# Designing a minibinder against archaeal aMBF1

The binder covers a broad surface of the archaeal multiprotein bridging factor aMBF1: a largely hydrophobic patch near the N-terminus, a central stretch mixing greasy and acidic side chains, and a loop with exposed backbone toward the C-terminus. The starting design is a helical minibinder of 90 residues.

Target sequence: MQCEICGVDADTTVKVRVEGSEMQVCPNCKGLGEEVQKRQPEKKEKKGKISVKRESGPKRKSVYEEMDQIVPEYGALIRSAREERGLTQEELADKVNEKSSVISKLENEKKLPEDKVVRKLESFLDIKLRE

Starting binder: SRRLMRGLRILFRVSGRRMRALGRKLKRGEISKREFKREMKKLMIDILELWVMILENHGYPVSEEEQKAFVRGLRRFQQELYNEALADDQ

The two are predicted to dock like this:
Amino acid sequence: MQCEICGVDADTTVKVRVEGSEMQVCPNCKGLGEEVQKRQPEKKEKKGKISVKRESGPKRKSVYEEMDQIVPEYGALIRSAREERGLTQEELADKVNEKSSVISKLENEKKLPEDKVVRKLESFLDIKLRE
Amino acid sequence: SRRLMRGLRILFRVSGRRMRALGRKLKRGEISKREFKREMKKLMIDILELWVMILENHGYPVSEEEQKAFVRGLRRFQQELYNEALADDQ
């Protein structure tokens, strides 16, 4: 039976509702919709719910993990580096050609920075904001 | 081909809805900044996996560089949602 979303030939399919339409999908695609099930008051899916339905395949998770990511403490790192140089937020913003409100939001982690902003801050402050 | 486009359309609409739902939870204070980032990472990995699977099942292999480019797009959308959720201006 062919999955109606990804087209794989699957021995096991489940019925899901997606955008008001019911379709038969493979286990990997069932999360894209709401599963349509018969009520079974006493049959609480037992252990058989082995995660065989899919596996975050090492490739996909590995690709994601290889990519640089902003460090969790980026706001504190920016603030500390700025203060070590004796700069106000406005002065730092001027040096990196950004608005001071952007610097303030980054230091308080109210904004996730764009790549351009990260590169400018890393270069000017001589710090690492990605790992 | 028509089945491929349908599958991709479903993926993108459902993925967009779920990513925006996390943004709304962050805005409402229902999850923390750390929880938003953690849940978004899990979701983006799942979206990438499904995207590649759909393409490969239709005969379109997906290189590592294409996968990285796709993730960069998802991360830009995450940034927009995070920034919008925490913005005070309207």
């Amino acid at each position: 039976m062919q999955c109606e979303i990804c087209g794989v030939d699957a021995d096991t399919t489940v019925k899901v509702r997606v955008e008001g339409s019911e379709m038969q999908v493979c286990p990997n695609c069932k999360g894209l919709g709401e599963e349509v099930q018969k009520r079974q008051p006493e049959k609480k899916e037992k252990k058989g719910k082995i995660s065989v339905k899919r596996e975050s395949g090492p490739k996909r998770k590995s690709v994601y993990e290889e990519m640089d990511q902003i460090v969790p403490e980026y706001g504190a790192l920016i603030r500390s580096a700025r203060e070590e140089r004796g700069l106000t937020q406005e002065e730092l913003a001027d040096k990196v050609n950004e608005k001071s409100s952007v610097i303030s939001k980054l230091e308080n982690e109210k904004k996730l920075p764009e790549d351009k902003v990260v590169r400018k801050l890393e270069s000017f402050l001589d710090i690492k904001l990605r790992e | 081909s028509r089945r491929l486009m349908r599958g991709l359309r479903i993926l993108f609409r459902v993925s967009g809805r779920r990513m925006r739902a996390l943004g709304r939870k962050l805005k409402r204070g229902e999850i923390s900044k750390r929880e938003f980032k953690r849940e978004m990472k899990k979701l983006m990995i799942d979206i990438l996996e499904l995207w590649v699977m759909i393409l490969e099942n239709h005969g379109y292999p997906v290189s590592e560089e294409e996968q990285k480019a796709f993730v960069r797009g998802l991360r830009r959308f995450q940034q927009e949602l995070y920034n919008e959720a925490l913005a005070d201006d309207q």

All structures and binding effects here come from computation, not measurement. Mutations are always in the binder, and each variant is made from and compared with the baseline, the best design so far.

## 1. Glu49Gln and Asp88His

In helix 2, Glu49 rests against target Arg60, close to the like-charged target Glu55. Asp88, in the tail, grazes target Lys110. With both replaced, binding drops, per the model.

Gln49 keeps the Arg60 contact, and His88 finds no lasting partner. Removing a repulsion ought to help, so the contacts leave this unexplained.

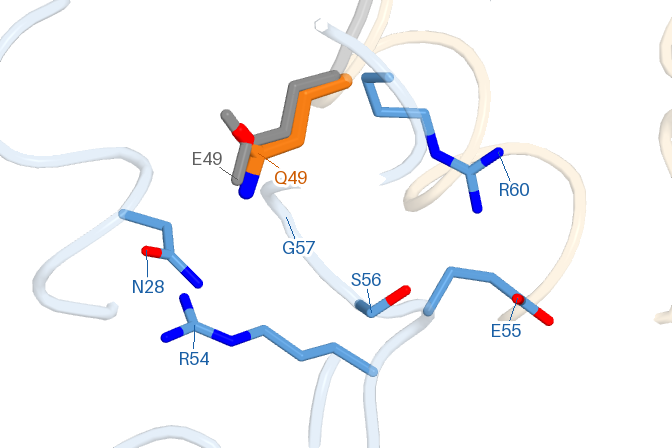
Glu49Gln near target Glu55 and Arg60, with the old side chain gray, the new one orange and target residues blue. Here and below, any dashes link polar atoms that lie close in one sampled model; a bond that most other predictions lack is treated as absent in the text.

## 2. Ile45Leu and Glu64Tyr

Ile45 in helix 2 leans on target Tyr64, while Glu64 in helix 3 sits near the target's similarly charged Glu66. All told, this variant is predicted to bind more weakly.

Leu45 keeps its partner, and the binder's new Tyr64 touches target Val63 and hydrogen-bonds to Glu66. Some neighboring contacts rearrange, but no clear cause emerges.

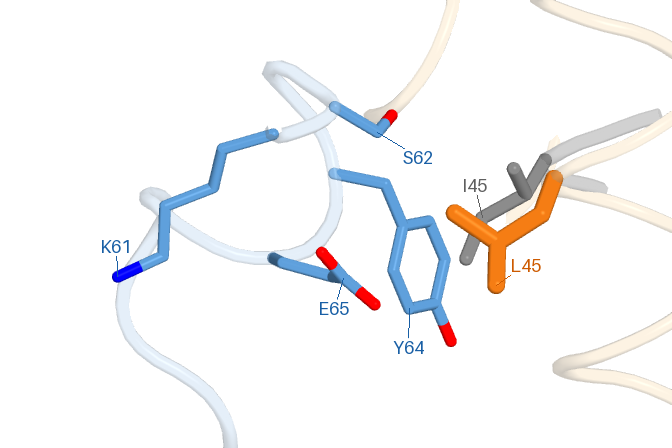
Ile45Leu beside target Tyr64 and Glu65.

## 3. Val14Ala and Lys68Arg

Val14 in helix 1 contacts target Leu32, and Lys68 in helix 3 lies against target Met67. This variant is expected to bind about as well as the baseline, which stays.

Ala14 still reaches Leu32. Arg68 instead hydrogen-bonds to target Ser62 and rests on Glu66, apparently an even trade.

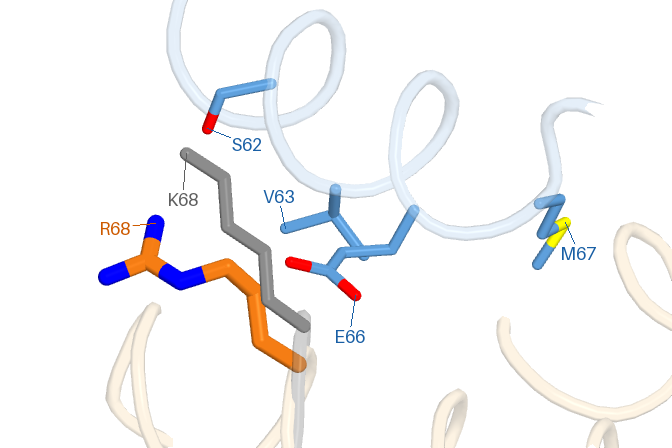
Lys68Arg among target Ser62, Val63, Glu66 and Met67.

## 4. Arg13Asn and Arg75Gln

Arg13 in helix 1 forms a salt bridge with target Glu19, and Arg75 in helix 3 hydrogen-bonds to the backbone of target Asp68. Introducing these mutations decreases predicted affinity.

Asn13 hydrogen-bonds to Glu19, and Gln75 to the target backbone from Glu66 to Asp68. Neutral amides may be poor substitutes for positive charges beside these acidic residues.

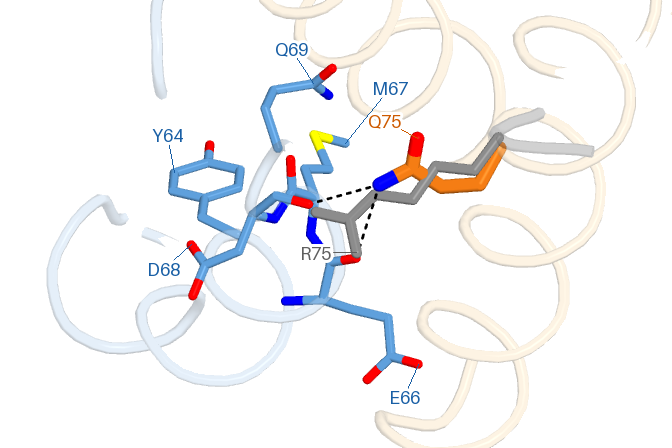
Arg75Gln beside target Glu66, Met67 and Asp68.

## 5. Lys37Phe and Lys68Met

Lys37 in helix 2 only brushes target Tyr74, Glu109 and Leu112, while Lys68 lies on target Met67. The computed outcome is a gain in binding, and this becomes the baseline.

Phe37 settles against target Gln69, Pro72 and Leu112, and Met68 against Val63 and Glu66. Nearby, binder Lys33 and Arg34 gain salt bridges to target Glu109 and Glu73. Nonpolar side chains are easier to bury than lysines, which may explain the gain, though neither mutation is isolated.

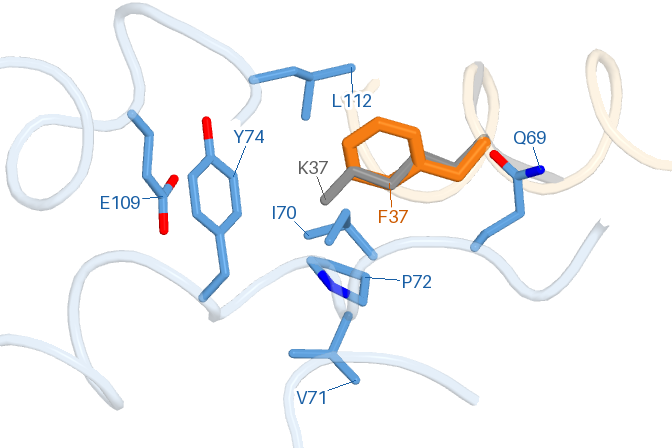
Lys37Phe among target Gln69, Pro72, Tyr74 and Leu112.

## 6. His58Tyr and Leu86Met

His58 in helix 2 skims target Ile5, Cys6 and Gly7, and Leu86 in helix 3 contacts target Lys110. Modelled binding holds steady, so the baseline stays.

Tyr58 sits more firmly on Cys6 and Gly7, and Met86 takes over leucine's contact. The added packing seems to count for little.

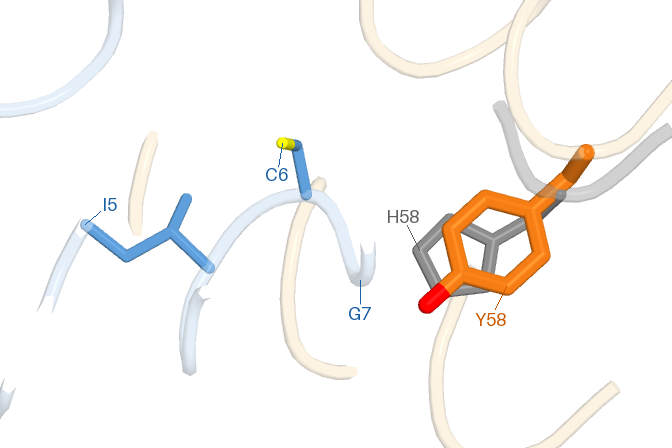
His58Tyr next to target Ile5, Cys6 and Gly7.

## 7. Lys41Val and Arg72Tyr

In the baseline, Lys41 in helix 2 pairs with target Asp68 and touches Gln69, while Arg72 in helix 3 pairs with target Glu66. All told, the variant is predicted to bind far more weakly.

Val41 contacts target Met67 and Gln69, and Tyr72 lies on Glu66, but the salt bridges are gone. Packing probably cannot replace charge pairing on this acidic stretch.

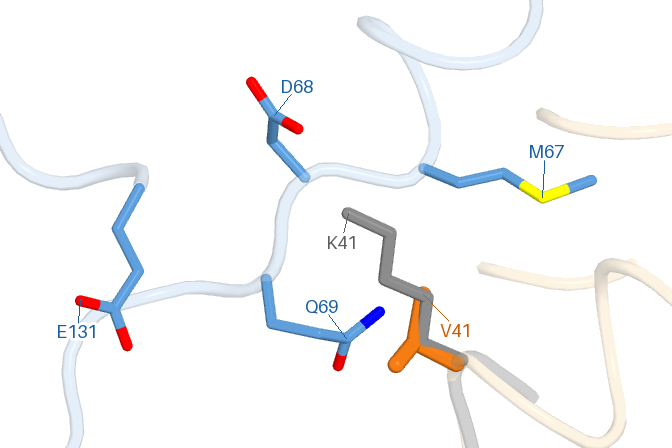
Lys41Val facing target Met67, Asp68 and Gln69.

## 8. Arg13Val and Arg34Met

Arg13 pairs with target Glu19. Arg34 in helix 2 rests on target Pro72 and pairs with Glu73. This variant is predicted to bind less tightly than the baseline.

Val13 and Met34 still touch Glu19 and Pro72, respectively, but neither can form a salt bridge. As in variant 4, lost positive charge is a plausible cause.

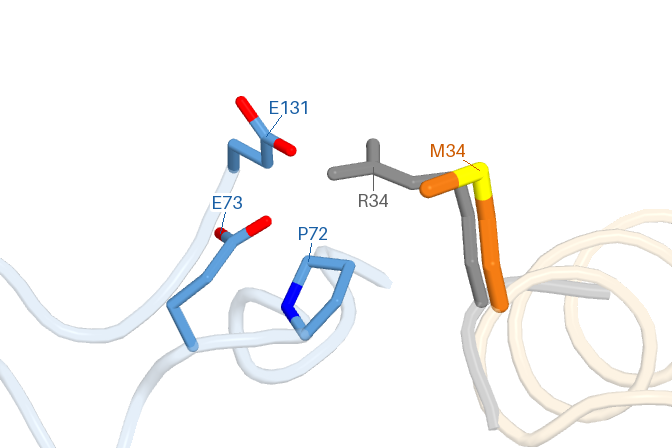
Arg34Met beside target Pro72, Glu73 and Glu131.

## 9. Leu48Met and Glu64Asp

Leu48 in helix 2 contacts target Met67, while Glu64 touches target Lys59 and hydrogen-bonds to Ser62. These mutations leave predicted affinity essentially unchanged and are not kept.

Met48 extends to target Val63 and Tyr64, and Asp64 switches to a salt bridge with target Arg60. Both preserve the original chemistry, which may be why little changes.

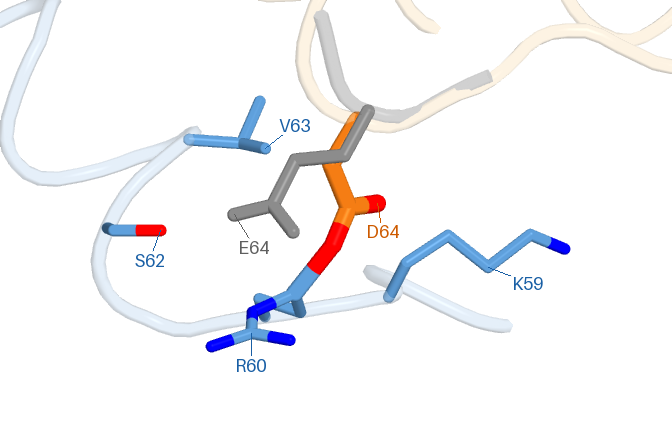
Glu64Asp near target Lys59, Arg60, Ser62 and Val63.

## 10. Gln78Tyr and Leu86Met

Gln78 in helix 3 hydrogen-bonds to target Gln69, and Leu86 lies against target Lys110. The modelled outcome is no real change in binding, and the baseline stands.

Tyr78 keeps the hydrogen bond and adds packing against Gln69 and target Leu112, while Met86 again stands in for leucine. There seems to be room for a ring, but no evident reward.

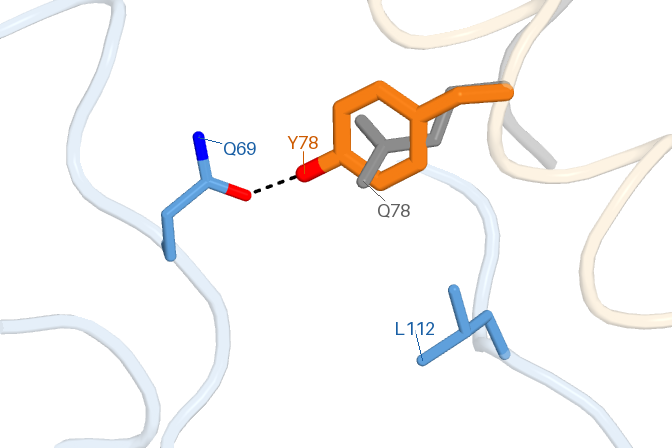
Gln78Tyr beside target Gln69 and Leu112.

## 11. Leu48Tyr and Tyr82Phe

Leu48 touches target Met67. Tyr82 in helix 3 rests on target Lys111 and Leu112, hydrogen-bonding to Tyr74 and the Glu109 backbone. Binding holds level, per the model, so neither mutation is kept.

Tyr48 spreads over target Val63, Tyr64 and Met67. Phe82 loses the hydrogen bonds but keeps the packing, suggesting that the hydroxyl is dispensable, unless Tyr48 compensates.

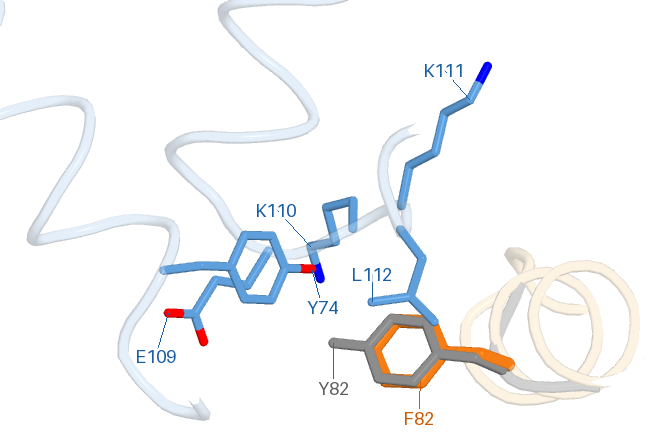
Tyr82Phe among target Tyr74, Glu109, Lys111 and Leu112.

## 12. Ser15Asn and Met68Leu

Ser15 in helix 1 has no consistent target partner, and Met68 lies against target Val63 and Glu66. All told, this variant is predicted to bind more strongly, and it becomes the baseline.

Asn15 just grazes target Leu32, and Leu68 keeps methionine's partners, so the contacts hardly explain the gain. Leucine is less flexible and may cost less to fix in place, but Asn15 could also contribute.

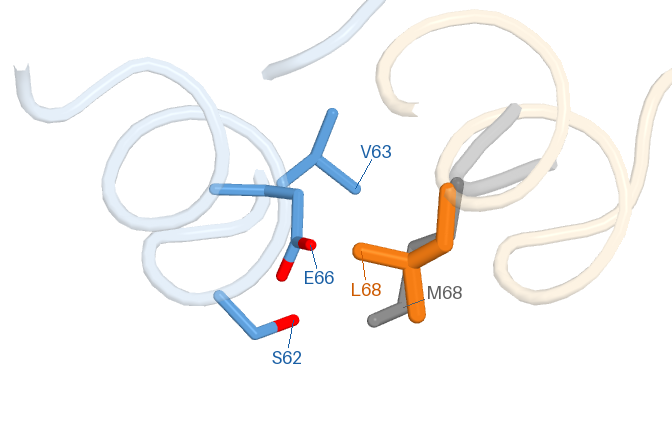
Met68Leu next to target Ser62, Val63 and Glu66.

## 13. Glu56Lys and Arg75Glu

Glu56 in helix 2 now has no lasting target contact. Arg75 forms salt bridges with target Glu66 and Asp115 and bonds to the Glu66 backbone, despite sitting near the like-charged Arg130. The variant is expected to bind less well than the baseline.

Lys56 also finds no partner, while Glu75 loses those bonds and puts negative charge beside Glu66. That reversal is the likelier cause.

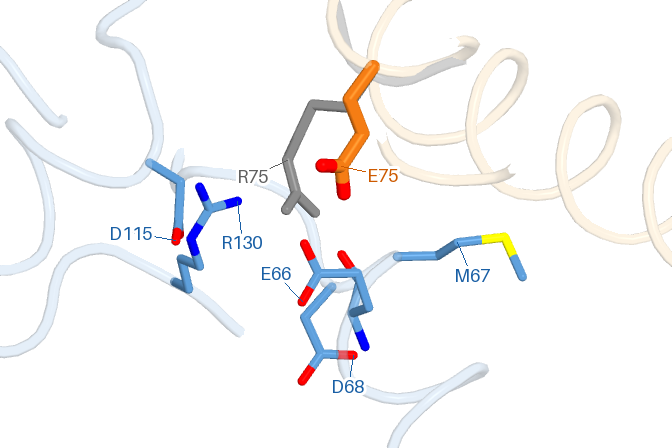
Arg75Glu among target Glu66, Asp115 and Arg130.

## 14. Leu50Phe and Arg72Glu

Leu50 in helix 2 contacts target Asn28 and Leu32, and Arg72 pairs with target Glu66. Introducing these mutations lowers computed affinity.

Phe50 keeps its partners and adds target Cys29. Glu72 loses touch with the target, and binder Arg75 also loses its Glu66 salt bridge. Disrupted charge pairing probably dominates, though Phe50 cannot be judged separately.

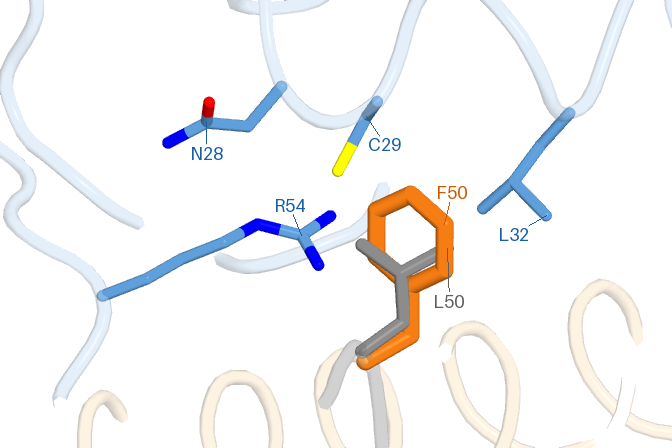
Leu50Phe beside target Asn28, Cys29 and Leu32.

## 15. Glu56Phe and Tyr82Asp

Glu56 lacks a steady partner, whereas Tyr82 packs and hydrogen-bonds along the target loop from Glu109 to Leu112. The predicted outcome is a large loss of binding.

Neither new residue holds a target contact. The binder shifts, and its Lys33 and Arg34 lose their salt bridges. Since phenylalanine is tolerated at 82, trading the ring for a small, charged side chain probably removes an anchor.

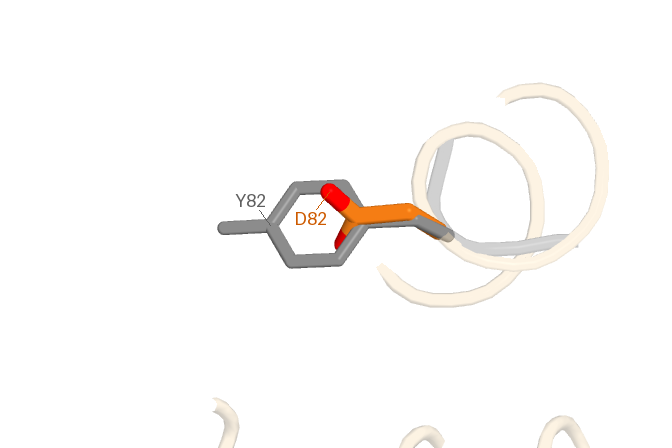
Tyr82Asp, with the baseline binder overlaid on the variant's pose and no target residues drawn.

## 16. Phe37Met and Glu56Arg

Phe37 sits against target Gln69, Pro72 and Leu112, while Glu56 remains unengaged. Binding holds steady, per the model, and the baseline stays.

Met37 keeps only Gln69, and Arg56 brushes target Ser51 and Val52. Position 37 therefore may not need a ring specifically.

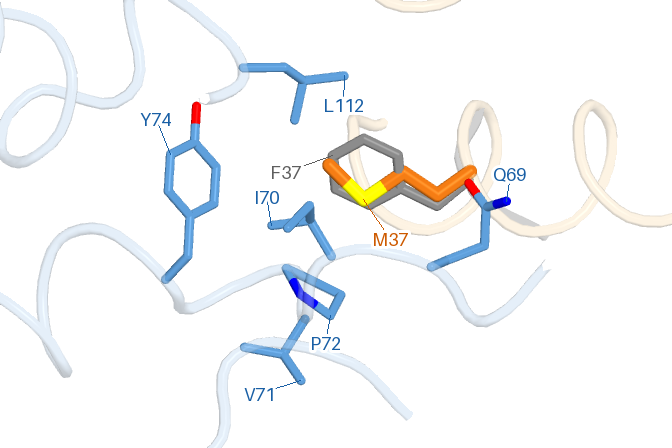
Phe37Met near target Gln69, Pro72 and Leu112.

## 17. Arg18Glu and Asn83Trp

Arg18 in helix 1 hydrogen-bonds to the backbone of target Gly31. Asn83 in helix 3 bonds to the backbone of target Leu112 and touches Lys111. All told, the variant is expected to bind much more weakly.

Glu18 only skims Gly31, and Trp83 covers target Lys110 through Leu112 without the hydrogen bond. Binder Phe37 also slips off target Pro72 and Leu112. Lost backbone bonds and tryptophan's bulk could both contribute.

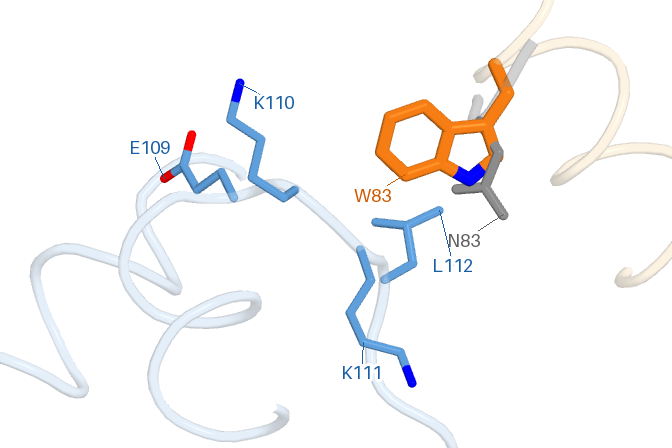
Asn83Trp along target Lys110, Lys111 and Leu112.

## 18. Glu49Gln and Leu50Gln

Glu49 now hydrogen-bonds to target Tyr64, and Leu50 rests on target Asn28 and Leu32. This variant is predicted to bind more weakly than the baseline.

Gln49 and Gln50 make only glancing contact with Tyr64 and Leu32, respectively. A polar amide probably suits the greasy Leu32 poorly, but Gln49 also appears in variant 1, likewise modelled as weaker, and may share the blame.

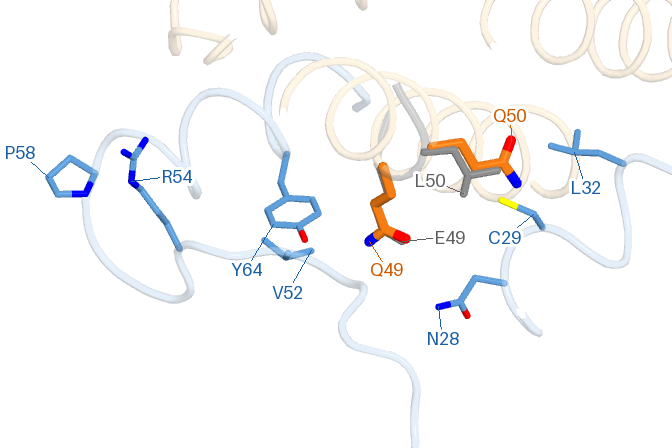
Glu49Gln and Leu50Gln with target Asn28, Leu32 and Tyr64.

## The final design

The best design is variant 12, which differs from the start by Ser15Asn, Lys37Phe and Lys68Leu. It is predicted to bind more strongly than the starting binder, with a confidently modelled interface.

Final binder: SRRLMRGLRILFRVNGRRMRALGRKLKRGEISKREFFREMKKLMIDILELWVMILENHGYPVSEEEQLAFVRGLRRFQQELYNEALADDQ

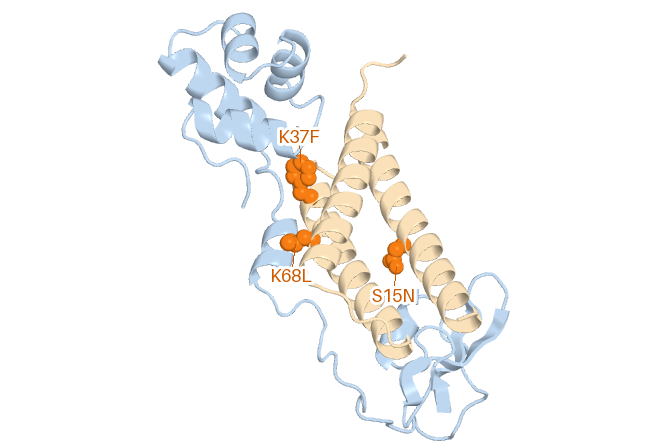
The final complex, with the target pale blue, the binder pale orange and side chains that differ from the start as orange spheres.

## What this target wants

The predictions favor positive charge facing the target's acids: binder Arg13 at Glu19, Arg34 at Glu73, Lys41 at Asp68, and Arg72 and Arg75 around Glu66. Every variant that neutralizes or reverses one of these is modelled as weaker, although mutations always come in pairs.

They also favor nonpolar side chains at binder position 37 (phenylalanine or methionine, by target Gln69), at 68 (leucine, by target Val63) and at 50 (leucine, by target Leu32). Against the target's Glu109 to Leu112 loop, they favor an aromatic ring at 82. Binder Arg18 and Asn83 appear worth keeping for their backbone hydrogen bonds.

Binder positions 48, 58, 78 and 86 seem tolerant, but extra packing there brings no predicted gain. The models argue against acids at 72, 75 or 82, and against giving up a salt bridge simply for more nonpolar contact.